# Fitting a nanobody to a charged helix and its neighbouring loop

How does a binder grip a surface where opposite charges sit side by side? Our target, a CBS domain-containing protein, posed that problem with a helix mixing arginines and acidic residues, beside a loop rich in proline and isoleucine. Covering such charges costs them their water, and a partner that attracts one may repel the next.

The target sequence: MRVADLMITPPIAVPPHATVRQAARRMDREAVGCVLVAEGDTLHGILTDRDLVVRALAPSATPESPVSEFMSAPAVTVDVADDLEAAYQVFRRTGVRRLPVLDGHRLVGLLAVDDLFLDVLQRLSDLLGPLSFSVLREGSAGPGPAAHRPIPSGARHDTPVEHRR

The starting nanobody: QVQLVESGGGVVQPGRSLRLSCAASGFTSNGGGMGWYRQAPGKQRELVAYISQPGYSTRYADSVKGRFTISRDNSKNTMYLQMNSLKPEDTAVYYCAREDDVDAYELYWGQGTQVTVSS

All structures and binding outcomes here were predicted by a model, with nothing measured experimentally. Numbering is sequential along each chain, and residues belong to the binder unless marked as the target's.

At the start, CDR3 lay against the helix and CDR2 reached the loop. Each trial was compared with the reference, the best design up to that point.

## 1. P54T

Per the model, binding after P54T moved upward, and the variant became the reference. In CDR2, proline had rested on target P10. Threonine met target I12 instead, the pose shifted, and the Q53 backbone gained a hydrogen bond to target E30. Removing proline's rigid ring may have let the loop settle more comfortably.

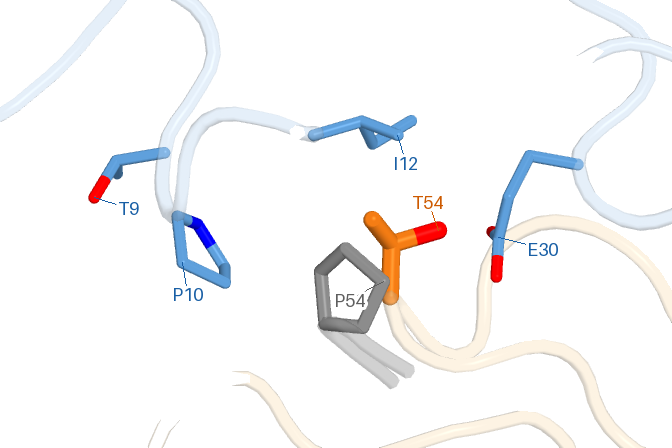
P54T near target T9, P10, I12 and E30, with the old side chain gray, the new one orange and target residues blue. These views use one predicted model apiece and draw its polar contacts as dashes; the text goes by what most predictions agree on, which may be fewer bonds.

## 2. A104P

The A104P variant was one to drop, predicted to bind worse. Like alanine, proline at this CDR3 position touched target R25, R26 and R29, but the pose moved. G31 gained a backbone hydrogen bond to target R26 and E99 escaped the like charge of target E30, while Y105 lost its hydrogen bond to target D28. That loss, or backbone strain, may have outweighed the gains.

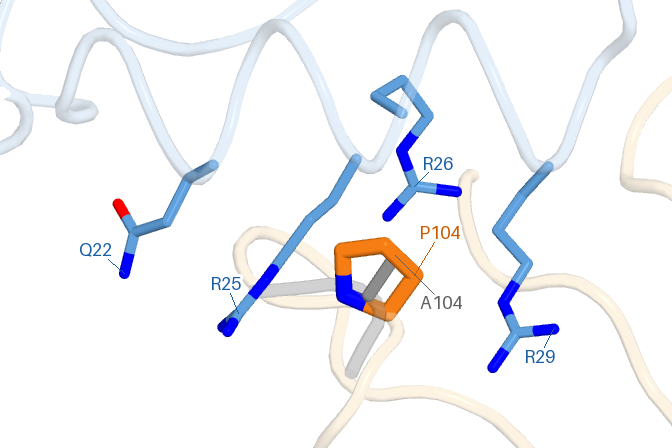
A104P with target Q22, R25, R26 and R29.

## 3. Y56P

Y56P was predicted to leave the nanobody far less able to bind. This CDR2 tyrosine had no lasting target contact in the reference, yet the variant could not be placed reliably. Contacts did not explain this; perhaps proline distorted the loop.

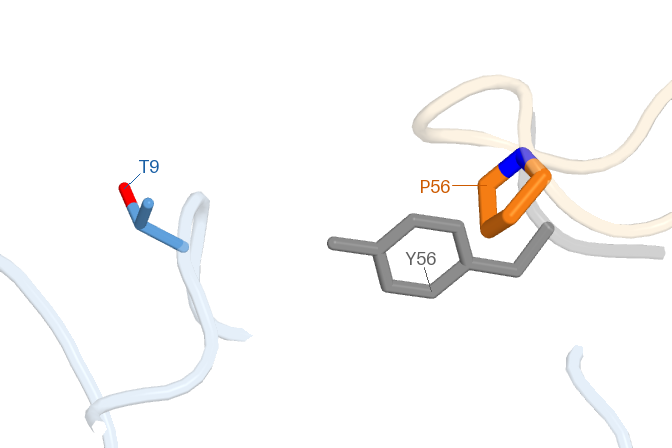
Y56P overlaid on the reference pose, near target T9.

## 4. S52H

Let's talk about S52H. It badly hurt predicted binding. The CDR2 serine had hydrogen-bonded to target E30, and with histidine no convincing complex emerged. A ring probably could not fit where a small hydroxyl had reached the acid.

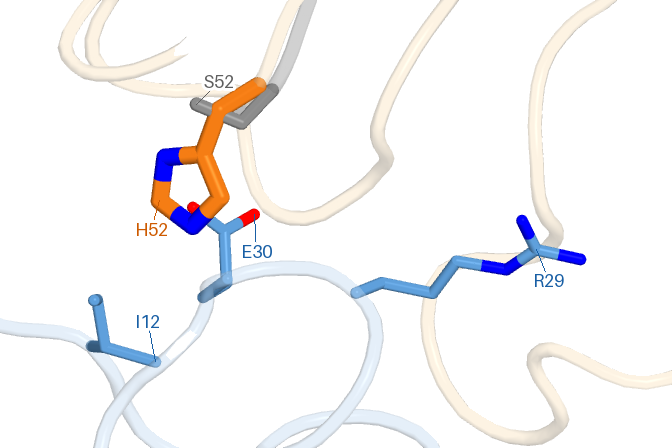
S52H overlaid on the reference pose, with target I12, R29 and E30.

## 5. Y105D

Here's the takeaway for Y105D: computed binding deteriorated sharply. The CDR3 tyrosine had lain against target R25 and R29 while hydrogen-bonding to target D28. Aspartate left the docking uncertain, plausibly because it removed the broad ring and brought one acid toward another.

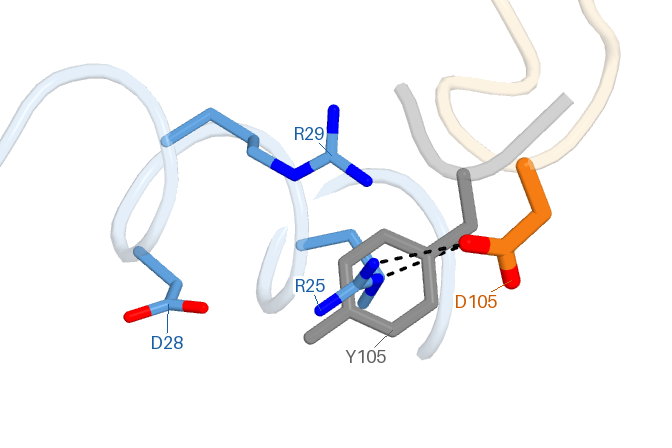
Y105D with target R25, D28 and R29.

## 6. A104Q

Modelled binding after A104Q fell far below the reference. Alanine had nestled among target R25, R26 and R29, whereas glutamine gave no dependable arrangement. Together with the proline result, this suggested a position suited to a small side chain on an ordinary backbone.

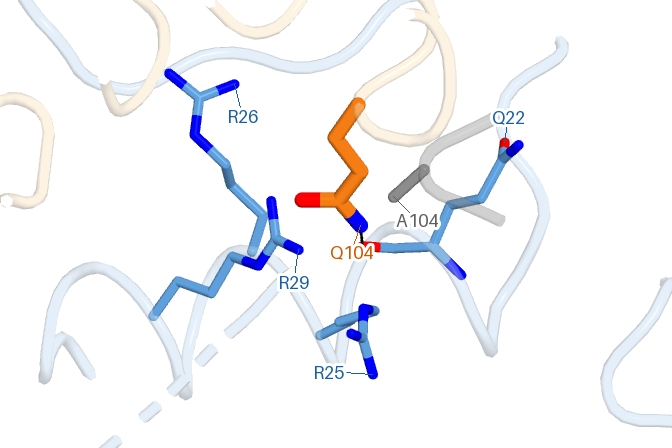
A104Q with target Q22, R25, R26 and R29.

## 7. D100P

The D100P variant was a discard, expected to bind far worse. D100, in CDR3, had held target R26 through a backbone hydrogen bond. Proline restricts backbone angles and lacks an amide hydrogen, either of which might explain why the model no longer settled on a complex.

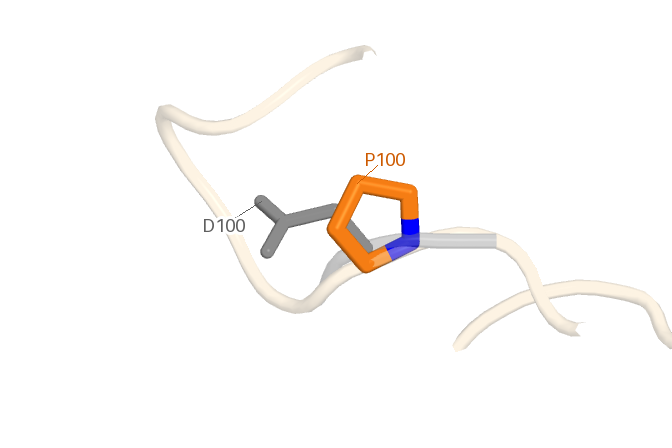
D100P overlaid on the reference pose, with no target residue near enough to draw.

## 8. T58K

T58K was predicted to leave the binder about as able to bind as before, so the reference stood. Neither side chain at this CDR2 position engaged the target steadily, and the added charge apparently had little to act on.

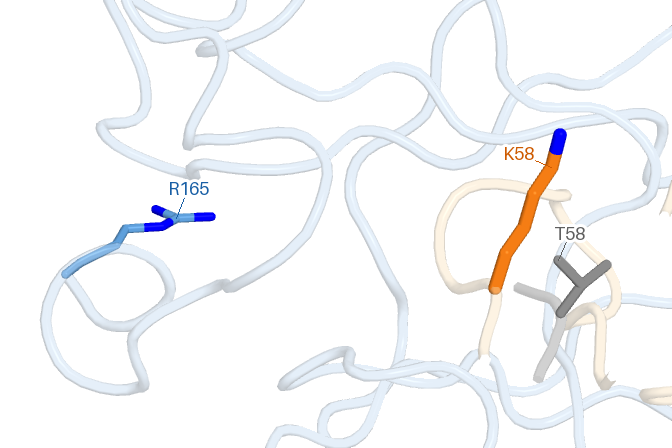
T58K with target R165.

## 9. D103E

Let's turn to D103E. It severely weakened modelled binding. In CDR3, aspartate had touched target Q22 and formed a salt bridge with target R25. Glutamate kept the charge but yielded no trustworthy pose, suggesting that one extra methylene was enough to spoil the geometry.

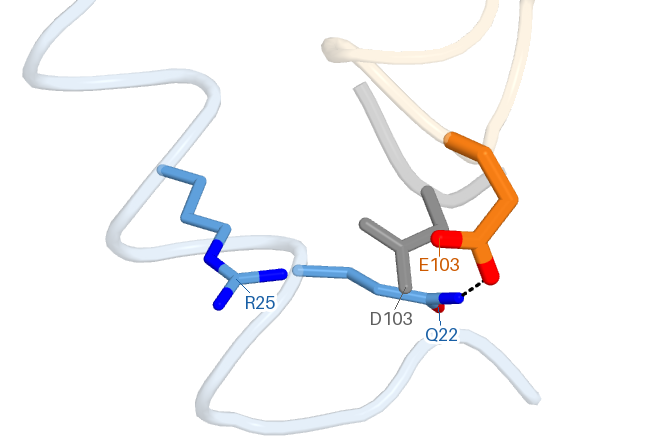
D103E with target Q22 and R25.

## 10. S29R/Y56R

The takeaway for S29R/Y56R: predicted binding improved, and both substitutions entered the reference. Binder position 29, in CDR1, had no steady partner before or after. R56, unlike the tyrosine, leaned on target I8 and formed a salt bridge with target D115, a pairing suited to arginine's long stem and charged tip.

Elsewhere, Q53 gained a hydrogen bond to the backbone of target P10, N74 touched that same proline, and the T54 backbone bonded to target E30. The salt bridge was a tempting explanation, but neither substitution was tested alone.

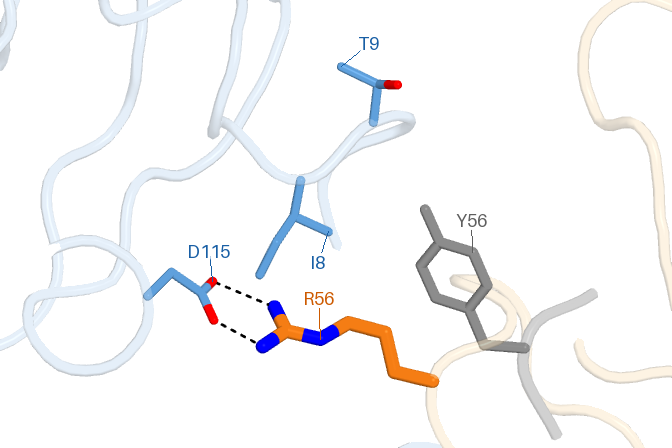
Y56R with target I8, T9 and D115.

## 11. V102D/A104P

Per the model, binding after V102D/A104P dropped steeply. In CDR3, valine had covered target P15 and A18, and alanine had sat among the helix arginines. The variant had no reliable placement. A charge on that nonpolar patch was probably costly, and A104P had already fared worse in an earlier background, but their shares could not be separated.

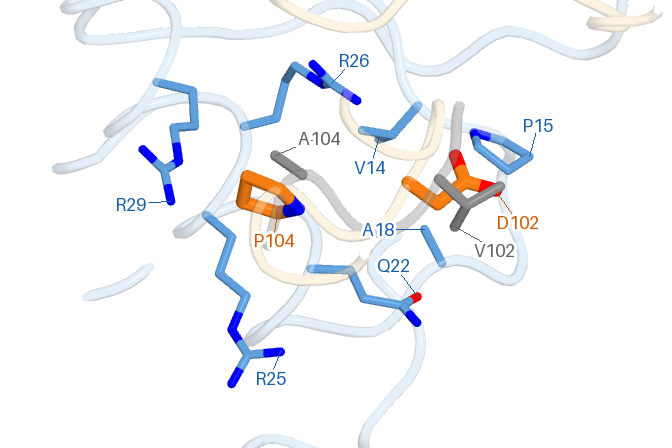
V102D/A104P overlaid on the reference pose, with target V14, P15, A18, Q22, R25, R26 and R29.

## 12. D103N

The D103N variant was set aside, with far poorer computed binding. Asparagine roughly preserved the shape that had met target Q22 but lacked the charge for target R25, and the complex became uncertain. Taken with D103E, this implied that both length and charge mattered.

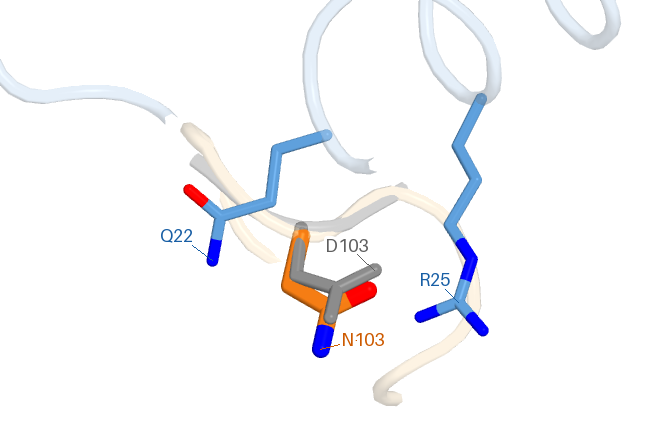
D103N overlaid on the reference pose, with target Q22 and R25.

## 13. R29F

R29F was expected to leave the nanobody much less able to bind. The binder's R29 had shown no persistent target contact, yet phenylalanine left the model unsure of the docking. The contacts offered no explanation.

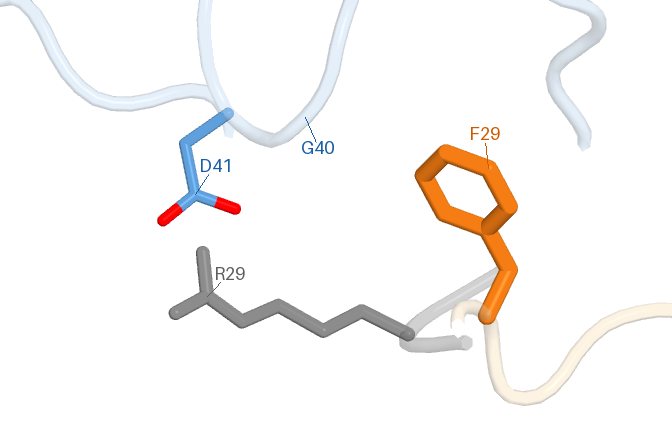
Binder R29F overlaid on the reference pose, with target G40 and D41.

## 14. Q53I

Let's talk about Q53I. It helped predicted binding and was carried forward. The CDR2 glutamine had touched target P10 and hydrogen-bonded to the backbone of target P10 and P11. Isoleucine gave up those bonds, kept the backbone bond to target E30, and fitted against target P10, R26 and E30.

G31 gained a backbone hydrogen bond to target R26, Y50 met target R29, and Y105 pressed against target D28. Meanwhile, T54 lost its bond to target E30 and N74 left target P10. Snug nonpolar packing seemed worth more than the contacts surrendered.

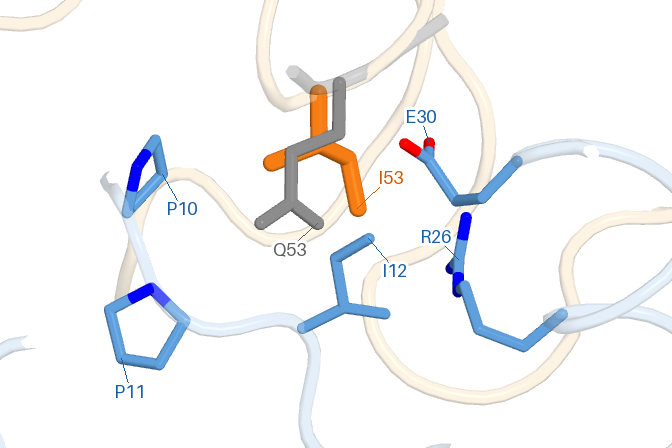
Q53I with target P10, P11, I12, R26 and E30.

## 15. E99Y

Here's the takeaway for E99Y: modelled binding deteriorated greatly. The CDR3 glutamate had formed salt bridges with target R26 and R29, despite the nearby acid of target E30. Tyrosine produced no credible complex, so relieving that repulsion probably could not repay the lost attraction.

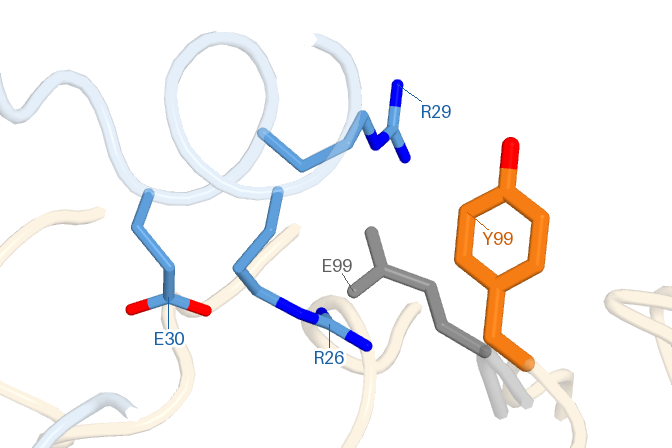
E99Y overlaid on the reference pose, with target R26, R29 and E30.

## 16. I53R

Computed binding after I53R moved sharply downward from the reference. Isoleucine had filled the space between target P10, R26 and E30, whereas arginine left the pose unresolved. It may have been too long, or been repelled by target R26.

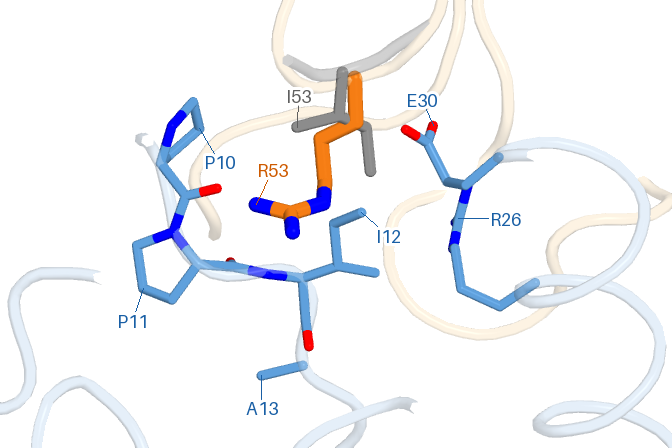
I53R overlaid on the reference pose, with target P10, P11, I12, A13, R26 and E30.

## What this target wanted from a binder

The best design came from trial 14 and carried S29R/Q53I/P54T/Y56R. It was predicted to bind far better than the start, with a confidently modelled interface.

Its sequence: QVQLVESGGGVVQPGRSLRLSCAASGFTRNGGGMGWYRQAPGKQRELVAYISITGRSTRYADSVKGRFTISRDNSKNTMYLQMNSLKPEDTAVYYCAREDDVDAYELYWGQGTQVTVSS

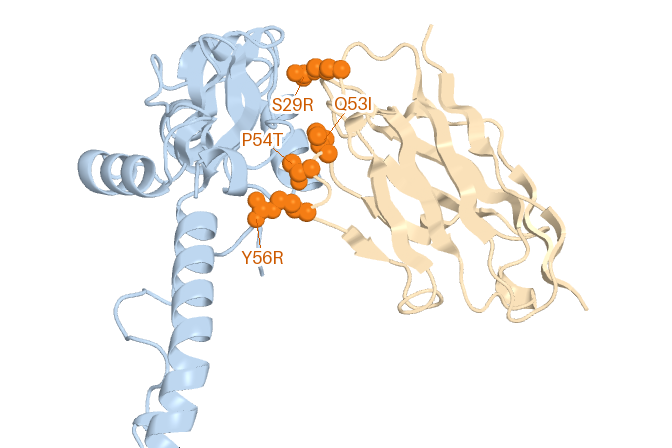
The final complex, with the target pale blue, the binder pale orange and side chains differing from the start as orange spheres.

Along the helix, the predictions favored acids matched to the arginines: E99 for target R26 and R29, and D103 for target R25. They also favored small A104 among those arginines and aromatic Y105 reaching target D28, with nonpolar V102 retained near target P15.

In CDR2, they favored small S52, hydrophobic I53 against target P10, and threonine at 54 beside target I8 and I12. The binder's arginines at 29 and 56 were favored as a pair; in the final model, the first hydrogen-bonded to the backbone of target A13 and the second paired with target D115.

The predictions argued against proline at 54, 56, 100 or 104, extra bulk at 52 or 104, arginine at 53, phenylalanine at 29 and aspartate at 105. They also argued against neutralizing E99 or D103, or even lengthening D103 by a single carbon.